The target is CopZ, a small chaperone that carries copper ions inside cells. Its site here is mainly a helical face, bordered by loops and a strand, and the binder is an antibody Fv.

Target sequence: MEQKTLQVEGMSCQHCVKAVETSVGELDGVSAVHVNLEAGKVDVSFDADKVSVKDIADAIEDQGYDVAK

Starting Fv: VH: QVQLVESGGGVVRPGRSLRLSCAASGFTFSDFDMNWVRQAPGKGLEWVAYIDKDGKYQYYRDSVKGRFTISRDDSKNTLYLQMNSLRTEDTAVYYCARHIDEEISKYDDARAMAVWGLGTTVTVSS VL: DIVMTQSPLSLSVTPGEPASISCRSSQSLVFRNGYSYLDWYLQKPGHSPQLLIYLASKRFSGVPDRFSGSGSGTEYTLKISRVEAEDVGVYYCMQDVQYPYTFGQGTKLEIK

Folding the sequences together gives this model.
Amino acid sequence: MEQKTLQVEGMSCQHCVKAVETSVGELDGVSAVHVNLEAGKVDVSFDADKVSVKDIADAIEDQGYDVAK
Amino acid sequence: QVQLVESGGGVVRPGRSLRLSCAASGFTFSDFDMNWVRQAPGKGLEWVAYIDKDGKYQYYRDSVKGRFTISRDDSKNTLYLQMNSLRTEDTAVYYCARHIDEEISKYDDARAMAVWGLGTTVTVSS
Amino acid sequence: DIVMTQSPLSLSVTPGEPASISCRSSQSLVFRNGYSYLDWYLQKPGHSPQLLIYLASKRFSGVPDRFSGSGSGTEYTLKISRVEAEDVGVYYCMQDVQYPYTFGQGTKLEIK
């Protein structure tokens, strides 16, 4: 199990939080998702054998938010 | 049946603290996001704070940030608002409010406040 | 913050006549999912607020069908087709599209 914090722009409310938690949480290998709305950060716990940080970032960007490097 | 009852209001001087409680009954408290909303005498409604059902997220209006803390104890079916460093502009009736049922809102993520408490009065005066 | 502006602030209506209350927001209340996050509440004299309309146009359970909501973007309307004595109180619109959630200043409805 690995943990990663992603910097994410454009999240402003609980609708954003629900969208990100749903899309990232559906990825096989993700065990936990936490959105820090005030800091613009997403904390993820995941199995690196099943899912990559790129897969997680892509899921967030598919919801319309920009993930920083 | 579904009911929210606030308590803990009172008359205090500026700079003091109060803790409000909101007792929930008639529904599964742990399934719902909760809010505090206040109303100053003769004035309109003002959203104060929010906490999600899992206690993972809390949001506050800017004027109370750093002074107020929203929390929940699901084992007691109780929502709290710890109010520190009270100011005269915090004088209001405080309502707790429950979000709309998830069954109704599962596709549209509606966040309307469907159940409101009776209110508890906080007066901050010198 | 999104500023919510209601008009009129006070409304006096003959029983049985229609009433209309407007709510304007300083920016769009439409989220990416296409829904308008605008709710309407009624606070009757001496009572807590009660939900009437959510998502601009959806009537909450138990609310009479003489209440209807409409609008999109930045302009929203609550209509009461035939005002009854029990409709007296202060009506608030509220946006919950983004933090912080904000209310309009209220519209007092009275019977003349």

Every structure and binding change described here is a computational prediction, not an observation. Numbering is sequential along each chain. Each step modifies the parent sequence, meaning the best design so far.

## Step 1

Q: What does heavy-chain D109Y do to affinity for CopZ?

A: It sharply reduces predicted affinity. In CDR-H3, D109 hydrogen-bonds to target H15 and lies against K18. With tyrosine, no reliable complex emerges, perhaps because the ring is too bulky here. The parent sequence stays.

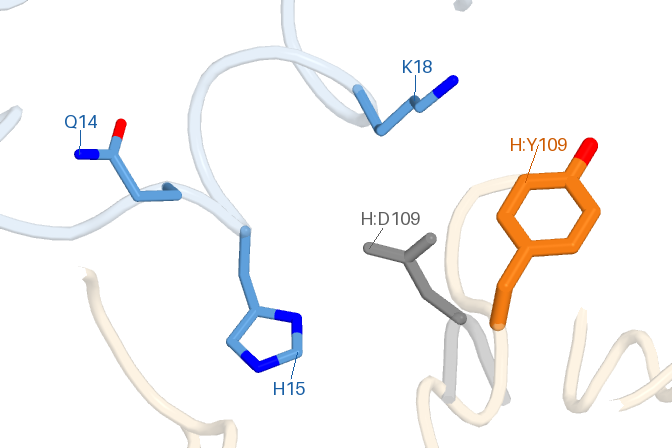
Heavy-chain D109Y, with the old side chain gray, the new one orange, and target Q14, H15 and K18 blue. Here and below, any dashes link polar atoms that lie close in one sampled model; a bond that most other predictions lack is treated as absent in the text.

## Step 2

Q: Could light-chain V97I weaken the interaction?

A: Unlikely; predicted binding stays similar. This CDR-L3 valine grazes target C13 and H15, and the larger isoleucine adds only a glancing contact with Q14. Valine is retained.

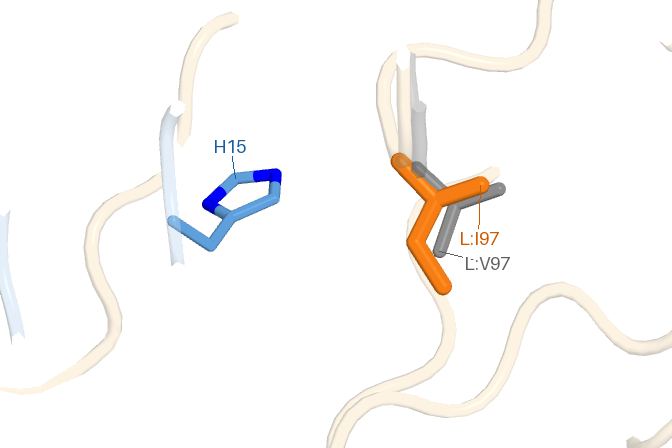
Light-chain V97I beside target H15.

## Step 3

Q: How would you characterise the effect of light-chain Q98Y on binding?

A: Neutral: modelled binding is essentially unaltered. Tyrosine rests against target S12 and C13, which the CDR-L3 glutamine only brushes. The closer contact brings no evident benefit, and Q98 stays.

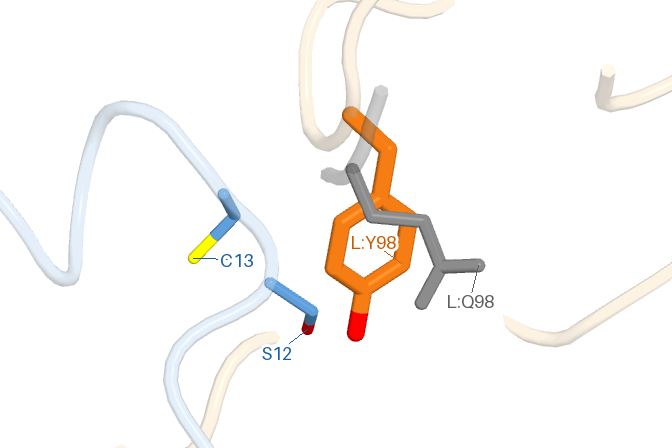
Light-chain Q98Y with target S12 and C13.

## Step 4

Q: Is the heavy-chain Q58N variant a poorer binder than the parent sequence?

A: No, it is predicted to be about equivalent. Neither amide at this CDR-H2 position makes lasting contact with CopZ, which probably explains why shortening it matters little. The substitution is not kept.

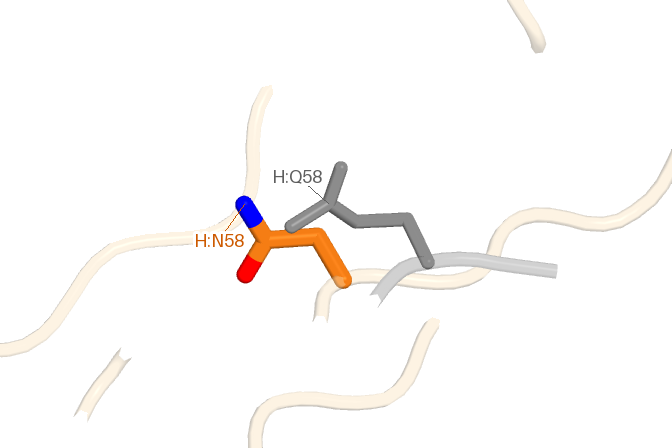
Heavy-chain Q58N, with no target residue near enough to draw.

## Step 5

Q: Is the variant with light-chain F31H and Y37F a stronger binder than the parent sequence?

A: No, it is predicted to be far weaker and is discarded. Both original CDR-L1 rings press against target H15, and F31 also meets target C16. The variant cannot be placed reliably. A polar histidine may suit this surface poorly, but its effect cannot be separated from the loss of the tyrosine hydroxyl.

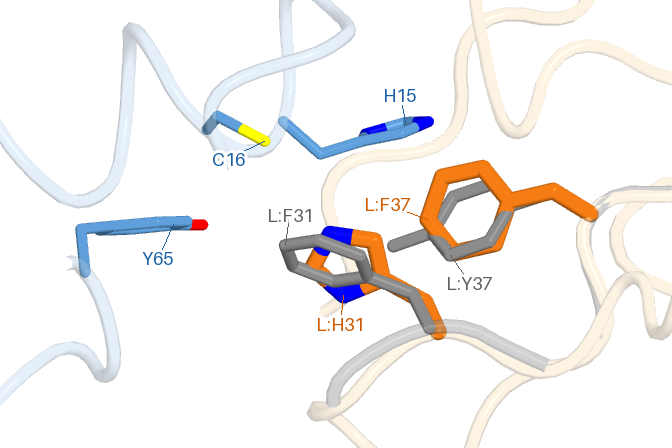
Light-chain F31H and Y37F laid onto the parent's pose, with target H15, C16 and Y65.

## Step 6

Q: What do heavy-chain D109E and light-chain R32K do to affinity?

A: They reduce predicted affinity, and neither is kept. Heavy-chain D109 hydrogen-bonds to target H15, while R32 in CDR-L1 bonds to the backbone of target Q63 and G64 and leans on Y65. The variant's placement is uncertain. Both charges are conserved, suggesting that length or shape matters at one or both positions.

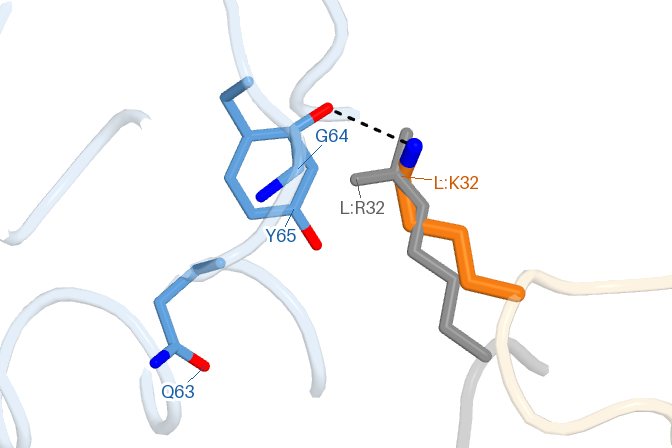
Light-chain R32K with target Q63, G64 and Y65.

## Step 7

Q: Could heavy-chain K56L, K106Y and D109Q weaken the interaction?

A: Yes, they are expected to weaken it greatly. Leucine cannot reproduce the salt bridge from K56 in CDR-H2 to target E21. In CDR-H3, K106 has no stable target contact, while glutamine lengthens and neutralises the side chain next to target H15. No dependable complex emerges to clarify the cause, and all three are dropped.

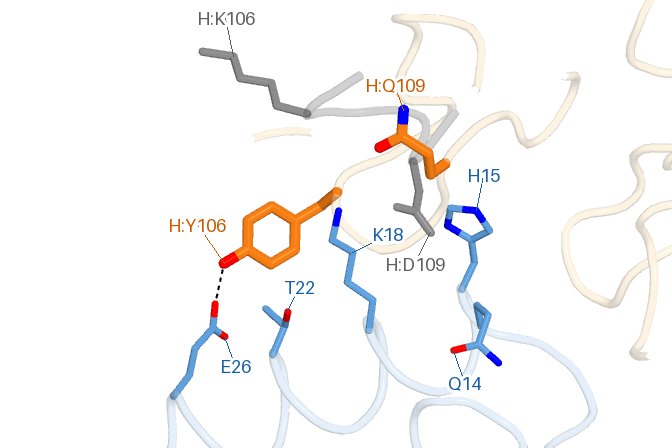
Heavy-chain D109Q and K106Y with target Q14, H15, K18, T22 and E26.

## Step 8

Q: How would you characterise the effect of heavy-chain D109T with light-chain R32N and Y37F?

A: Favourable: predicted binding improves, and this becomes the parent sequence. Heavy-chain T109 only skims target H15 and K18, light-chain N32 keeps the bond to the target Q63 backbone, and light-chain F37 still rests on H15.

The gains appear elsewhere in CDR-H3: K106 forms a salt bridge with target E26, and Y107 settles against target A19 with a hydrogen bond between their backbones. Compact threonine may let the loop seat differently, though no single substitution can take the credit.

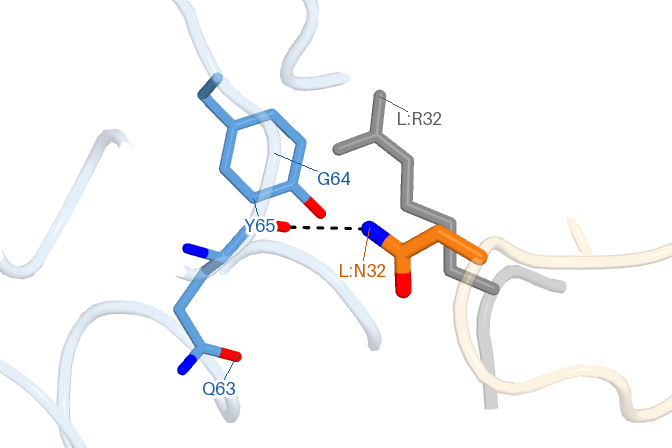
Light-chain R32N with target Q63, G64 and Y65.

## Step 9

Q: Is the variant with heavy-chain Y107R and light-chain Y99E a poorer binder than the parent sequence?

A: Yes, it is predicted to be much poorer and is set aside. Heavy-chain Y107 covers target A19, T22, S23 and Q63 and hydrogen-bonds to E26. Y99 in CDR-L3 lies against target C13, Q14 and L37. Replacing both rings with charged groups may sacrifice this packing, although the variant gives no trustworthy structure.

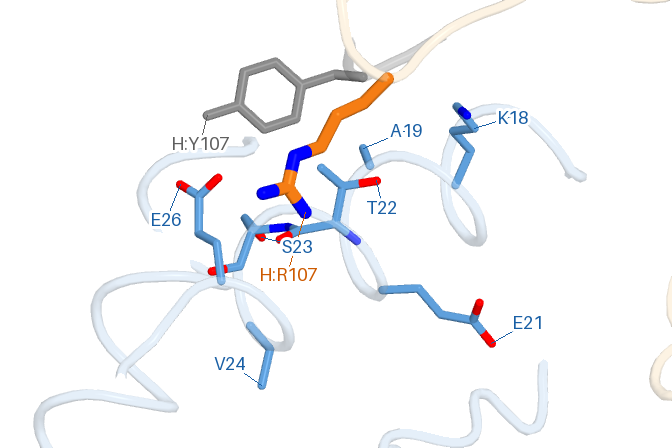
Heavy-chain Y107R laid onto the parent's pose, with target residues including A19, T22, S23 and E26.

## Step 10

Q: Is the light-chain Y99N variant a stronger binder than the parent sequence?

A: Yes, it is predicted to be stronger and is carried forward. Asparagine trades the ring's packing against target C13, Q14 and L37 for a hydrogen bond to Q14. Heavy-chain Y59 gains packing against that glutamine, and heavy-chain R111 gains a hydrogen bond to it. A small, neutral amide may allow a better fit here.

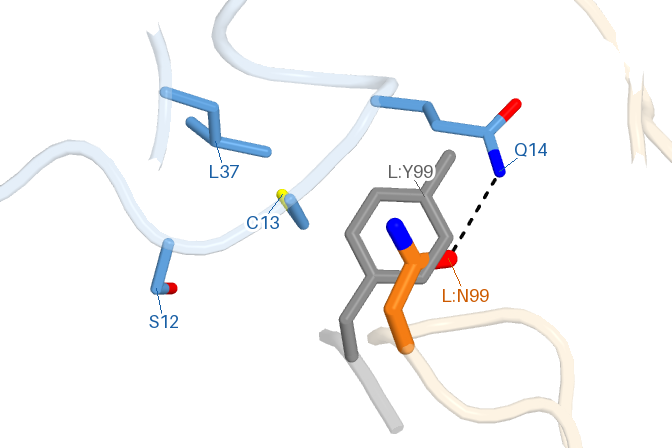
Light-chain Y99N with target S12, C13, Q14 and L37.

## Step 11

Q: What does light-chain V97I do to affinity in this new background?

A: It leaves predicted affinity about the same. Either side chain only grazes target C13 and H15, so the extra carbon apparently finds little to do. Valine stays.

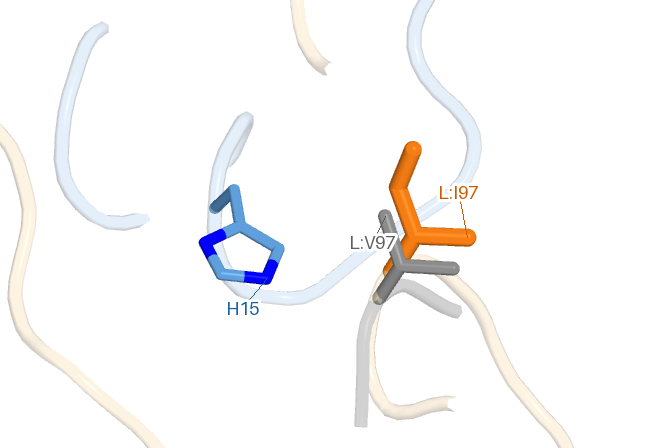
Light-chain V97I near target H15.

## Step 12

Q: Could heavy-chain R111Y and light-chain Y101I weaken the interaction?

A: Unlikely; they are predicted to strengthen it, and both enter the parent sequence. Y111 in CDR-H3 keeps arginine's packing against target Q14 and H15 but loses its hydrogen bonds to Q14. I101 in CDR-L3 also gives up a bond to Q14 and scarcely reaches it.

Meanwhile, light-chain D96 bonds to target H15 through its side chain instead of its backbone, the light-chain V97 backbone bonds to target S12, and heavy-chain Y107 gains packing against target E26. These adjustments may outweigh the losses, but the benefit belongs to the pair.

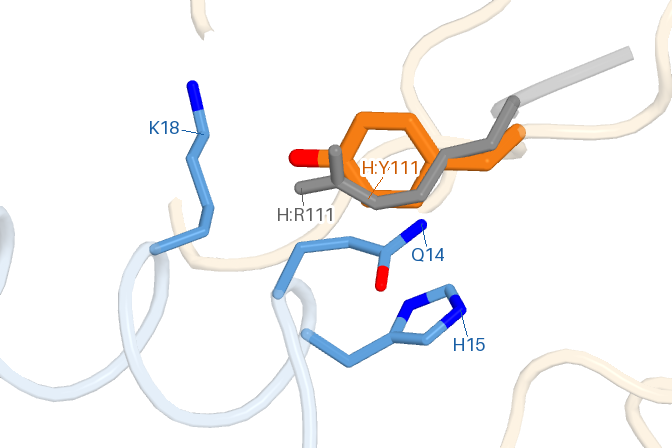
Heavy-chain R111Y with target Q14, H15 and K18.

## Step 13

Q: How would you characterise the effect of heavy-chain Y50E and Y111N?

A: Unfavourable: computed binding suffers, so both tyrosines stay. E50 in CDR-H2 adds a hydrogen bond to target Q14, while N111 bonds to target H15 and K18 but stops packing against Q14. Polar groups must shed water to form such bonds, so the gains may not repay the loss of aromatic surface.

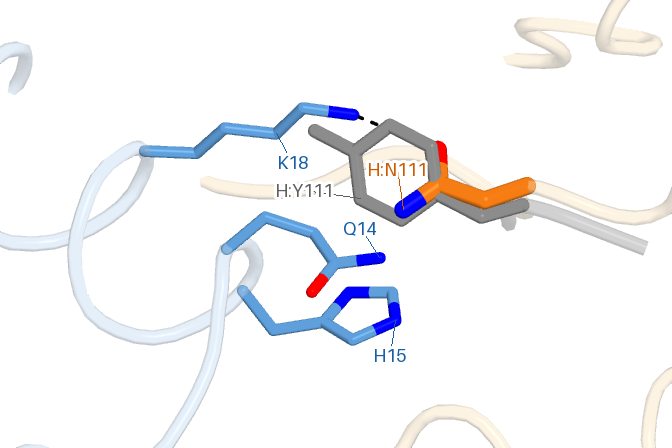
Heavy-chain Y111N with target Q14, H15 and K18.

## Step 14

Q: Is the variant with heavy-chain Y57F and Y111G and light-chain N99H a poorer binder than the parent sequence?

A: Yes, it is predicted to be far poorer and is rejected. Lacking the hydroxyl, F57 in CDR-H2 loses hydrogen bonds to target E21 and the V35 backbone. Heavy-chain G111 hardly reaches target Q14 and H15. Light-chain H99 preserves asparagine's current contacts with target S12 and C13 and adds a bond to Q14, making the heavy-chain losses the likelier cause.

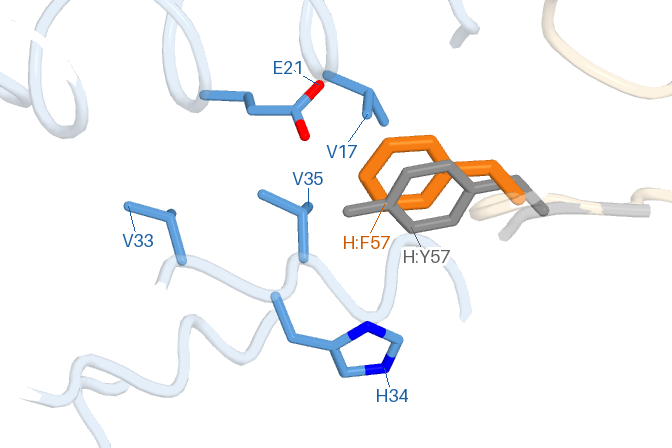
Heavy-chain Y57F with target V17, E21, V33, H34 and V35.

## Step 15

Q: Is the heavy-chain I104L variant a stronger binder than the parent sequence?

A: No, it is modelled as roughly equivalent. Neither isomer at this CDR-H3 position consistently touches CopZ, and isoleucine remains.

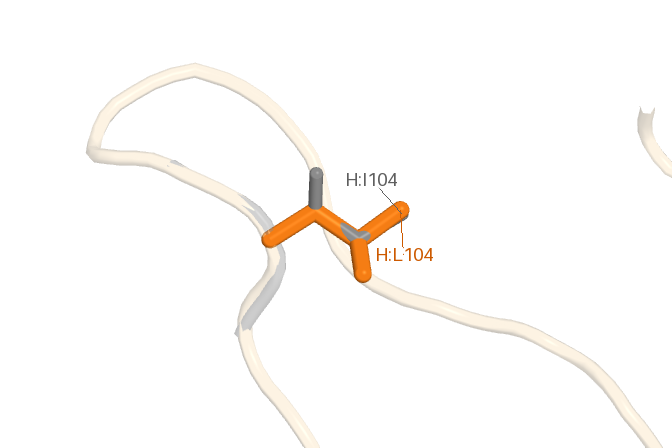
Heavy-chain I104L, with no target residue close enough to show.

## Step 16

Q: What do heavy-chain Y57R and Y107D and light-chain I101L do to affinity?

A: They greatly reduce predicted affinity, and none is kept. Heavy-chain R57 forms a salt bridge with target E21, but neighbouring K56 loses its own. Heavy-chain D107 keeps the backbone bond to target A19, yet loses most of the ring's packing and puts a negative charge near E26, probably causing repulsion. Light-chain L101 loses even the faint contact with target Q14.

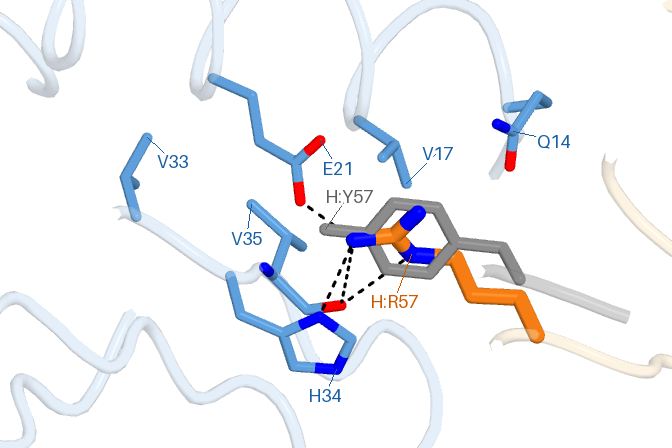
Heavy-chain Y57R with target residues including V17, E21, H34 and V35.

## Step 17

Q: Could heavy-chain Y57E and D108Y and light-chain F37V weaken the interaction?

A: Yes, they are predicted to weaken it severely, so the parent sequence stands. Heavy-chain E57 merely brushes target H34 and V35 and may be repelled by E21, whose salt bridge with heavy-chain K56 disappears. In CDR-H3, Y108 touches target H15 without aspartate's hydrogen bond, while the small light-chain V37 hardly reaches that histidine. All three may contribute.

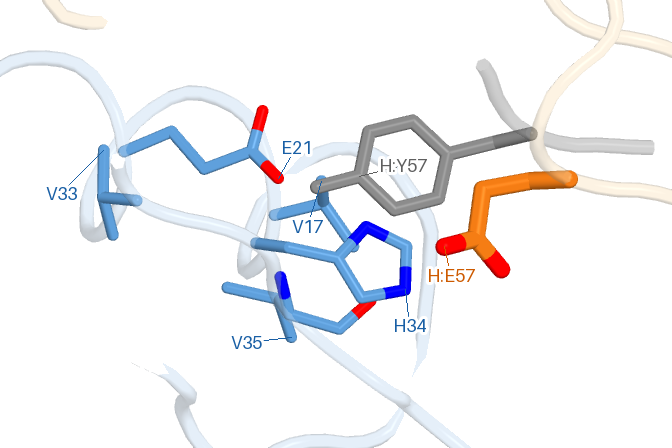
Heavy-chain Y57E with target V17, E21, V33, H34 and V35.

## What CopZ wants from a binder

The best design is the one from step 12, predicted to bind far better than the start. It carries heavy-chain D109T and R111Y and light-chain R32N, Y37F, Y99N and Y101I.

Final Fv: VH: QVQLVESGGGVVRPGRSLRLSCAASGFTFSDFDMNWVRQAPGKGLEWVAYIDKDGKYQYYRDSVKGRFTISRDDSKNTLYLQMNSLRTEDTAVYYCARHIDEEISKYDTAYAMAVWGLGTTVTVSS VL: DIVMTQSPLSLSVTPGEPASISCRSSQSLVFNNGYSFLDWYLQKPGHSPQLLIYLASKRFSGVPDRFSGSGSGTEYTLKISRVEAEDVGVYYCMQDVQNPITFGQGTKLEIK

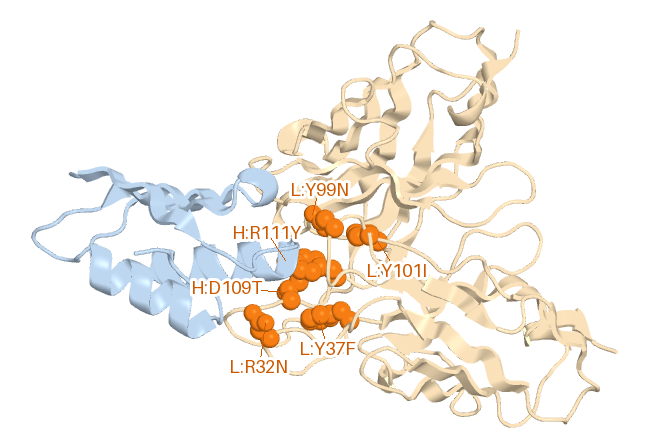
The final complex, with CopZ pale blue, the Fv pale orange and the substituted side chains as orange spheres.

The predictions favour aromatic packing around target Q14 and H15, supplied by heavy-chain Y50 and Y111 and light-chain F31 and F37. Heavy-chain D108 and light-chain D96 complement these rings with hydrogen bonds to H15.

They also favour a tyrosine and a lysine near each of the target glutamates E21 and E26. Heavy-chain Y57 spans helix and strand while K56 pairs with E21, and heavy-chain Y107 lies along the helix while K106 pairs with E26. Compact polar residues suit light-chain position 99 and, on the evidence of a combined change, light-chain 32 and heavy-chain 109.

The predictions disfavour long or bulky residues at heavy-chain 109. The combined steps also argue against acids near target E21 or E26, and against stripping the rings from around H15. Conservative swaps at the fringe change little, and extra hydrogen bonds alone do not guarantee better predicted binding.